Nanobody variants against dUTP diphosphatase

Target, dUTP diphosphatase: MQVKVKKLHESAVLPHHATTGAACFDLVALGDGVPHPKDQHGWIFSTGLAFEIPFGYVMLVFSRSGHGFKEATRLSNCVGVIDSDYRGELKVALRFDASGDHRCAKLRDGDRIAQAMILPIPMVQLVEADELSSTERGAGGFGSTGN

Starting nanobody: EVQLVESGGGLVQPGGSLRLSCAASGFIFEYRAMYWVRQAPGKGLEWVATIRSLSGMKYYVDSVKGRFTISRDNAKKSLYLQMNSLRAEDTAVYYCARGRRGSLYPDNDLRAIDYRGQGTLVTVSS

Modelled complex:
Amino acid sequence: MQVKVKKLHESAVLPHHATTGAACFDLVALGDGVPHPKDQHGWIFSTGLAFEIPFGYVMLVFSRSGHGFKEATRLSNCVGVIDSDYRGELKVALRFDASGDHRCAKLRDGDRIAQAMILPIPMVQLVEADELSSTERGAGGFGSTGN
Amino acid sequence: EVQLVESGGGLVQPGGSLRLSCAASGFIFEYRAMYWVRQAPGKGLEWVATIRSLSGMKYYVDSVKGRFTISRDNAKKSLYLQMNSLRAEDTAVYYCARGRRGSLYPDNDLRAIDYRGQGTLVTVSS
């Protein structure tokens, strides 16, 4: 499947999967970040990229695992949800969850700041119902149906 | 080809002021962090100041805080260093430098630089 990616600036880095088995492609900062206007622990980064996500698909944007495990750094919005009709620049908001050095402030032009994948989504029509079908699980959770 | 051309150096008395300029070409200036570094006679290279791209956040070595101001004009692709209250120990060749992409090294680490100009001499002497 092809997804069109436009460089809004010539220094933007076209994303690619690091390996043939990688689920996500890396997003790279264009320029240094700027402080988040409402979060003293947060920073906003440009990618210089715009995406044409095909109808019936979504792009999900995630924190890099090294940022979470090693740097207490995550996406400010947990997961970015990029709809198929969005044509604006993809921006990434990161925040540092610990006290001390602002780890987001150390990220610079050319750093990997997030990762993303593109997934098919079904057409969903929500229909109100008085009854739901029975299942062995029923209203149970947390391992209620056996071992 | 990348070029960084410094100007504005010269001889000045202690307590005086100078403004250094750096004209940049051959790369997308506005997305790169920029640096001033200096080398005093008989000494190694010393980090002086950094200005981040976009945010414009500024960092200085302690010995120049309150006296020096780094600034940039992205439209003119130019970097500046305003030096006030100059002291004899500020005598050095001053270099304009471009920051390396990525954050492998801290802002105050000379290894964070991937290109440096030819320099301009500042002499502070009575």

The site is mostly loops, spanning target His9 to Val13, Ala29 to Pro35 and Ala105 to Asp111, with Trp43 on a strand. All structures and binding outcomes here are computed, not measured. Numbering is sequential along each chain. Each variant makes substitutions in the best nanobody so far, the incumbent, and is compared with it.

1. Ser55 rests on target Val34, Arg101 salt-bridges target Asp109, and the Tyr105 backbone hydrogen-bonds to target Arg108. With S55F, R101T and Y105E, is binding tightened or loosened? Prediction: Loosened, by the look of it. No reliable pose emerges. Losing the salt bridge may matter, but the three effects cannot be separated.

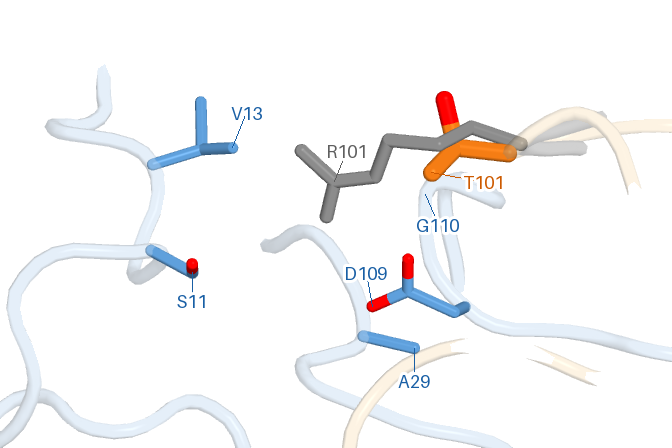
R101T overlaid on the incumbent's pose near target Asp109 and Gly110, with the old side chain gray, the new orange and the target blue. Throughout, dashed lines are the polar contacts of just the one model drawn; a bond that most other predictions lack is treated as absent in the text.

2. Ala33 grazes target Asp32, while Asp107 salt-bridges target Arg108 and Ala112 brushes it. Assume A33L, D107N and A112K are introduced. Does binding drop? Prediction: Yes, it drops. The placement is uncertain, but removing an acid and adding a lysine plausibly suits the positive Arg108 poorly.

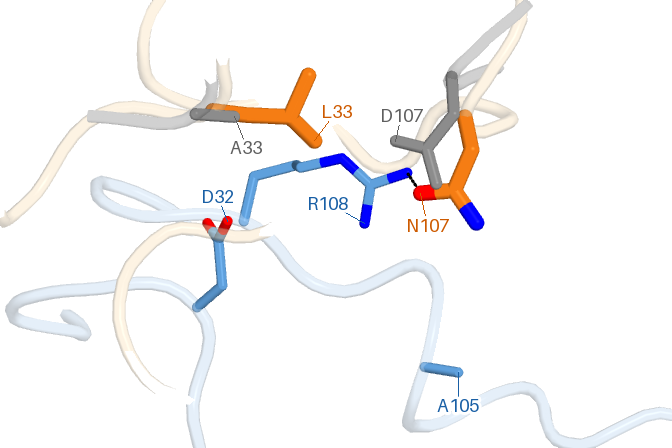
D107N and A33L with target Asp32 and Arg108.

3. Arg101 pairs with target Asp109 and lies against Gly110. Say whether R101L alone raises binding. Prediction: It doesn't; it lowers it. No dependable pose results, perhaps because leucine offers the acid neither charge nor side-chain hydrogen bonds.

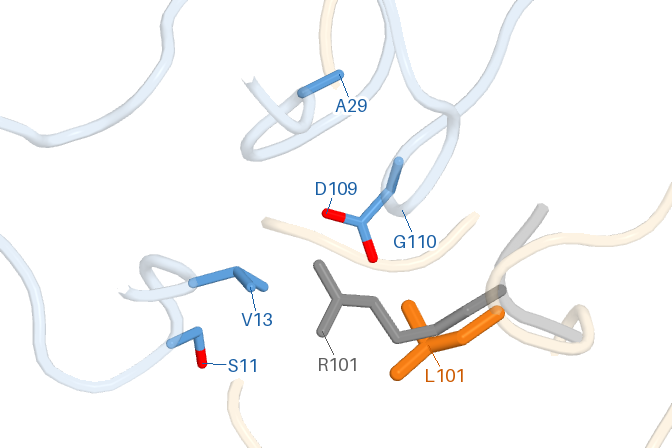
R101L overlaid near target Asp109 and Gly110.

4. Ser53 hydrogen-bonds to both the backbone and side chain of target Asp32. With S53R, is binding tightened or loosened? Prediction: Loosened, it seems. The new contacts are unresolved. Despite its complementary charge, arginine is probably too long to replace a closely fitted hydroxyl.

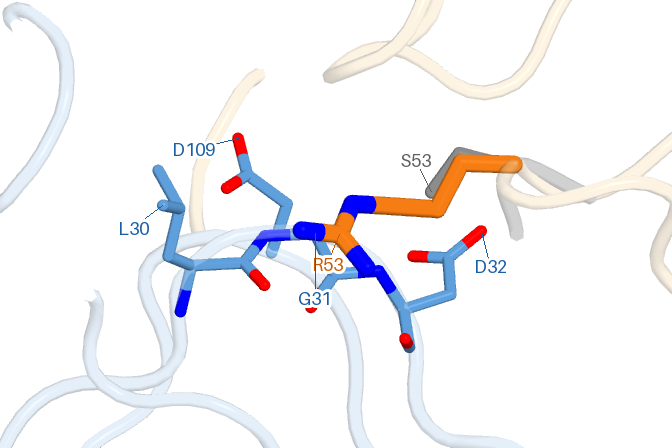
S53R overlaid near target Gly31 and Asp32.

5. Gly102 bonds backbone to backbone with target Asp109, Ser103 hydrogen-bonds to target Asp111, and Pro106 skims target Arg108. Assume G102K, S103R and P106Q are introduced. Does binding drop? Prediction: Yes. The nanobody finds no convincing position. Long side chains may crowd this CDR3 loop, or losing proline may reshape it.

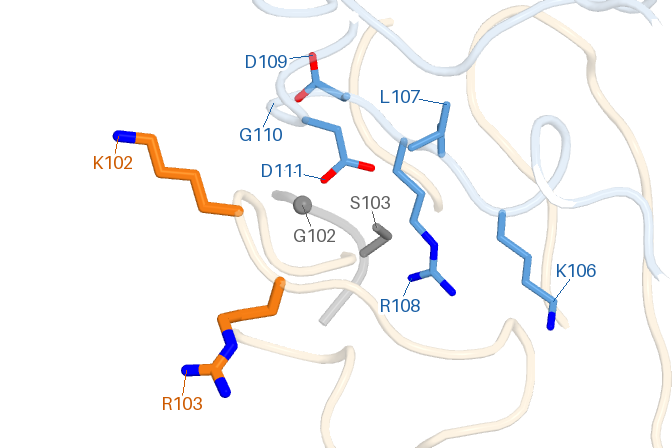
S103R and G102K overlaid near target Arg108, Asp109 and Asp111.

6. Binder Arg32 makes only glancing contact with target Asp109. Say whether R32Y raises binding. Prediction: It lowers it. The pose is unclear, but the result suggests that a positive charge near this acid helps even without close contact.

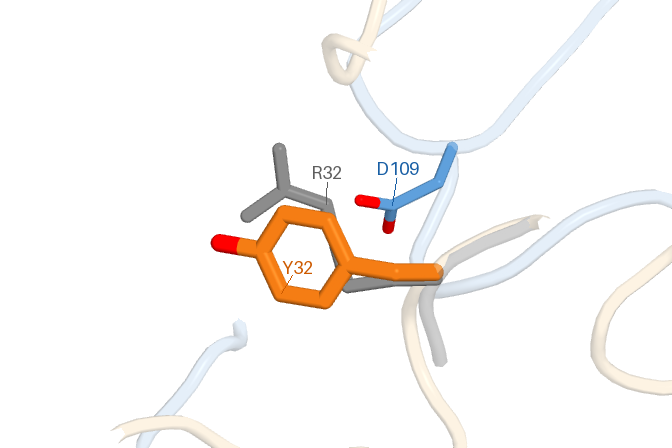
R32Y overlaid near target Asp109.

7. Met57 leans on target Trp43. With M57L, is binding tightened or loosened? Prediction: Seemingly neither. Leucine also meets the ring, so either hydrophobic side chain appears adequate, although Ser103 slips off target Arg108. The starting design remains the incumbent.

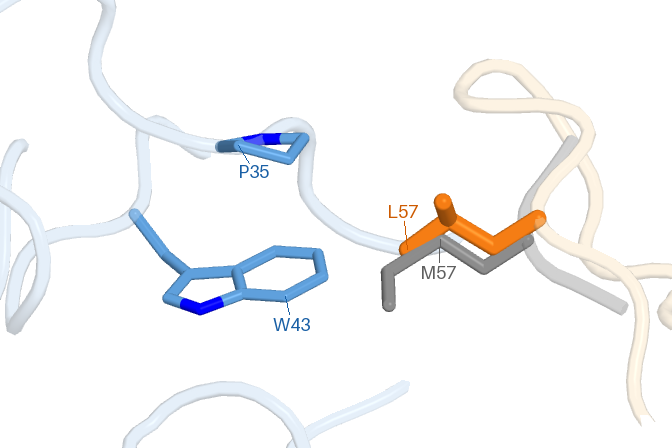
M57L with target Pro35 and Trp43.

8. Leu104, in CDR3, has no consistent contact with the target. Assume L104R is introduced. Does binding drop? Prediction: No, it rises, and this variant becomes the incumbent. Arg104 salt-bridges target Glu71 and lies against Leu107 and Asp111, while binder Arg32 gains a salt bridge to target Asp109. These pairings likely outweigh the contacts that binder Tyr35 and Ser103 lose with target Arg108, and Ser103's lost backbone bond to Asp111.

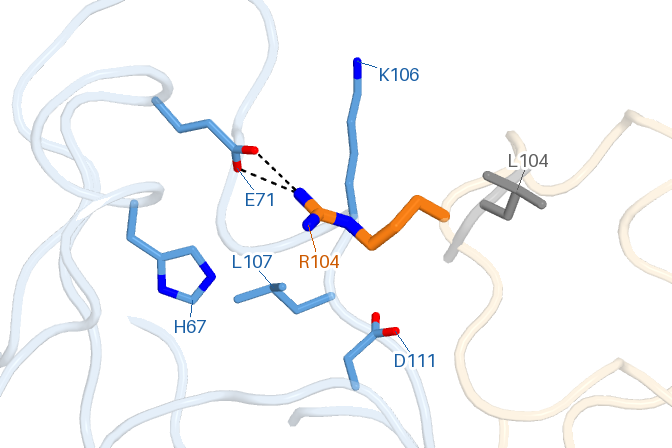
L104R with target Glu71, Leu107 and Asp111.

9. Arg52 lies against target Asp32 and the like-charged Arg108, and hydrogen-bonds to the backbone of target Ala105. Say whether R52D raises binding. Prediction: It doesn't; it lowers it sharply. No credible pose remains. Aspartate removes the repulsion from Arg108, but probably cannot reach arginine's partners and may repel Asp32.

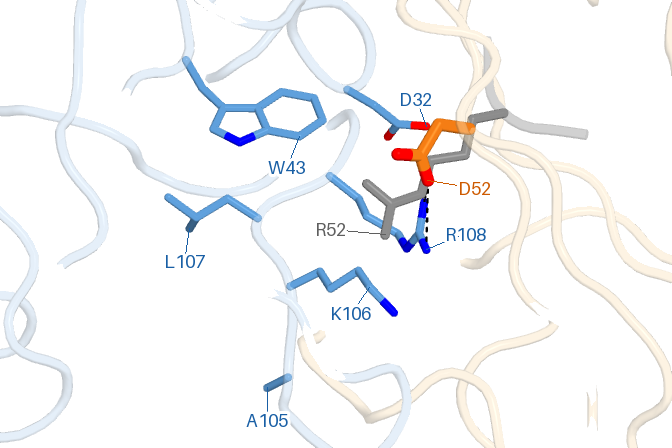
R52D with target Asp32, Ala105 and Arg108.

10. Ala33 grazes target Asp32 and Arg108, Gly102 bonds to the backbone of target Asp109, and Ser103 now only brushes target Arg108 and Asp111. With A33Q, G102R and S103H, is binding tightened or loosened? Prediction: Greatly loosened. The arrangement is uncertain. All three residues grow, so crowding is plausible, though none can be singled out.

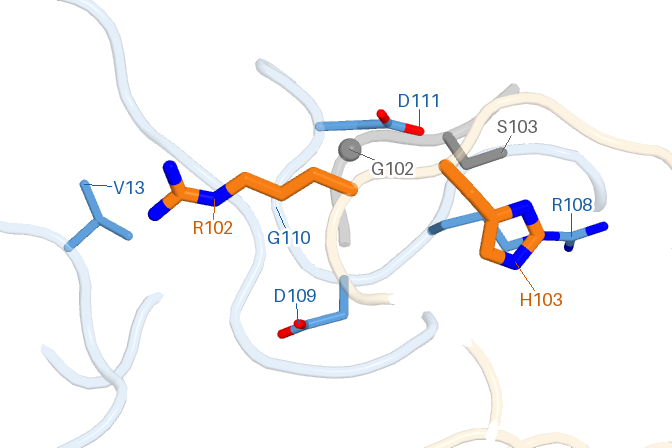
G102R and S103H with target Arg108, Asp109 and Asp111.

11. Binder Tyr31, in CDR1, nestles against target His9, Leu30 and Gly31. Assume Y31F is introduced. Does binding drop? Prediction: No, it rises, and Phe31 joins Arg104 in the incumbent. The ring keeps the same partners, so the contacts do not explain the gain. Possibly the hydroxyl is costly to bury.

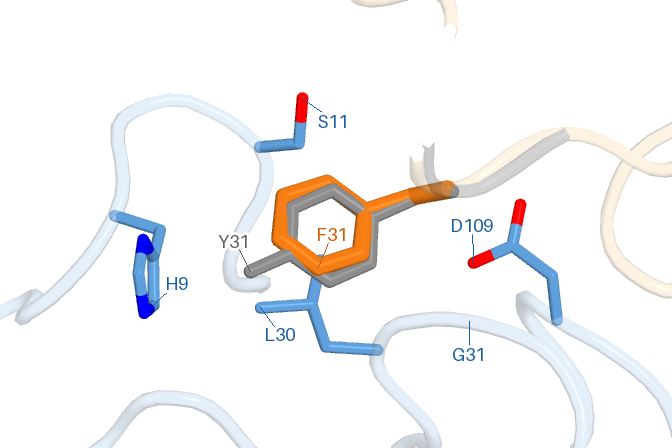
Y31F with target His9, Leu30 and Gly31.

12. Thr50 has no lasting target contact, Leu54 sits on target Gly31, and Asp107 salt-bridges target Arg108. Say whether T50Y, L54H and D107S raise binding. Prediction: They lower it steeply. His54 still meets Gly31, Tyr50 just reaches Arg108, and Ser107 holds that arginine by a hydrogen bond only. Among other shifts, binder Arg104 loses its pairing with target Glu71. The lost salt bridges are a likely cause.

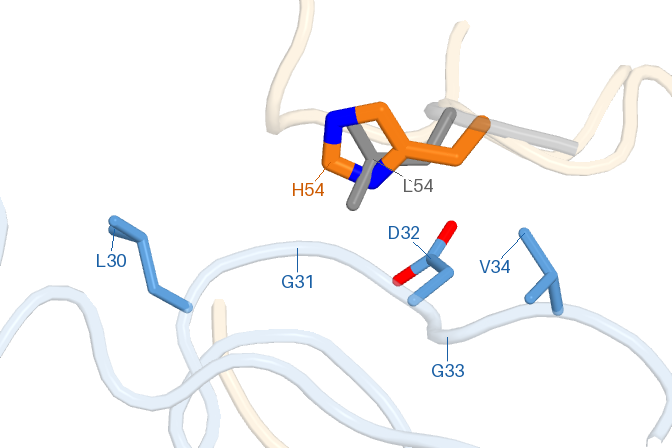
L54H with target Gly31 and Asp32.

13. Phe31 covers target His9, Leu30 and Gly31. Arg101 pairs with target Asp109 and bonds to the backbones of Ser11 and Ala29, while Arg104 pairs with target Glu71. With F31Y, R101S and R104L, is binding tightened or loosened? Prediction: Much loosened, with no trustworthy pose. Both earlier gains are undone, and removing Arg101 probably adds to the cost.

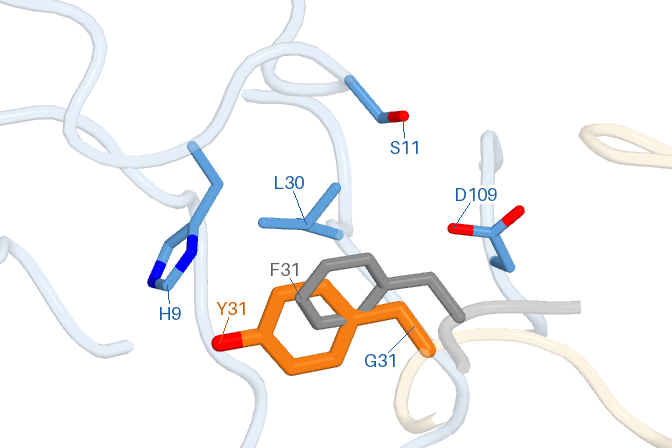
F31Y with target His9, Leu30 and Gly31.

14. Ile28 skims target Glu10 and Ser11, Gly102 bonds to the backbone of target Asp109, and Arg104 salt-bridges target Glu71. Assume I28D, G102N and R104N are introduced. Does binding drop? Prediction: No, it rises, and all three enter the incumbent. Asp28 hydrogen-bonds to the side chain and backbone of Ser11, despite the nearby negative Glu10. Asn102 keeps the backbone bond, rests on target Gly110 and hydrogen-bonds to target Asp111, which Asn104 only grazes. Together, the new bonds seem to repay the lost salt bridge.

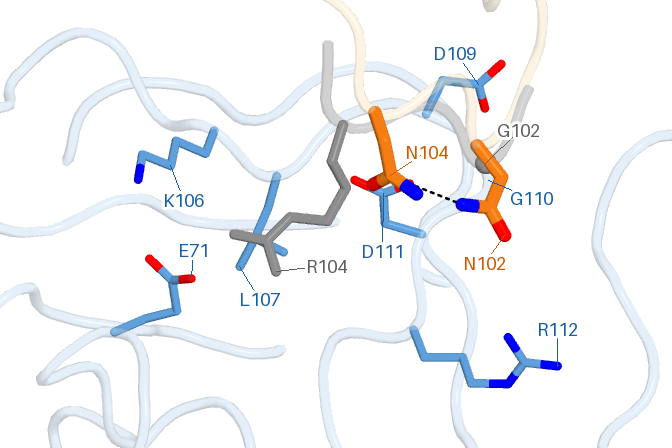
G102N and R104N with target Glu71, Asp109, Gly110 and Asp111.

15. Phe31 lies on target His9, Leu30 and Gly31, Ser103 brushes target Asp111, and Tyr105 now has no stable target contact. Say whether F31I, S103T and Y105N raise binding. Prediction: They don't; they lower it. Ile31 meets target Ser11 and Leu30 but leaves His9 and Gly31, and binder Asp28 loses part of its hold on Ser11. Thr103 stays peripheral. New hydrogen bonds, from the Asn105 backbone to target Arg108 and from binder Glu30 to target His9, apparently fail to compensate.

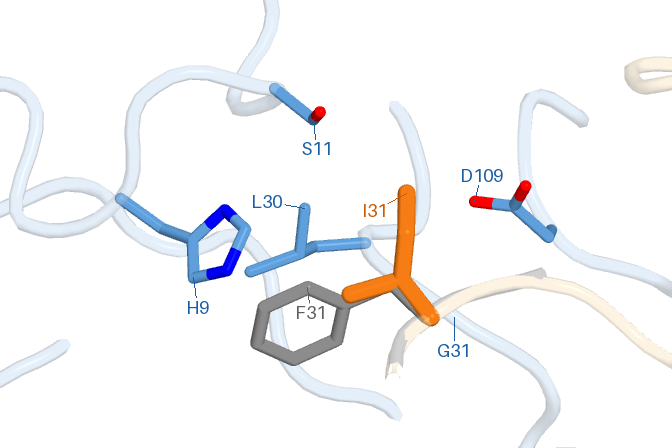
F31I with target His9, Ser11, Leu30 and Gly31.

The best design is variant 14, which differs from the start by I28D, Y31F, G102N and L104N. It is predicted to bind far better than the start, with moderate confidence in the modelled interface.

Final nanobody: EVQLVESGGGLVQPGGSLRLSCAASGFDFEFRAMYWVRQAPGKGLEWVATIRSLSGMKYYVDSVKGRFTISRDNAKKSLYLQMNSLRAEDTAVYYCARGRRNSNYPDNDLRAIDYRGQGTLVTVSS

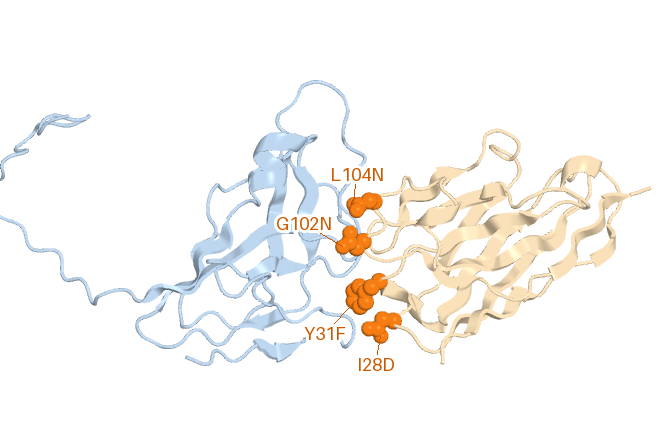
The final complex, with the target pale blue, the nanobody pale orange and side chains that differ from the start as orange spheres.

What does this target want from a binder? The predictions favor complementary charges, with binder Arg32 and Arg101 at target Asp109, and binder Asp107 at target Arg108. They also favor the long Arg52, despite its like-charged neighbor. Short polar side chains supply hydrogen bonds: Ser53 to target Asp32, Asp28 to target Ser11 and Asn102 to target Asp111, though the last two are supported only jointly with Asn104. For packing, they favor Phe31 over tyrosine against target His9, Leu30 and Gly31, and accept methionine or leucine at 57 against target Trp43. At 104, arginine outranks leucine, but its salt bridge appears dispensable.

The predictions disfavor an acid at binder position 52, arginine at 53, tyrosine at 32 and removal of Arg101. On evidence from combined substitutions only, they also disfavor neutralizing Asp107, losing the ring at 31, and placing large residues at both 102 and 103.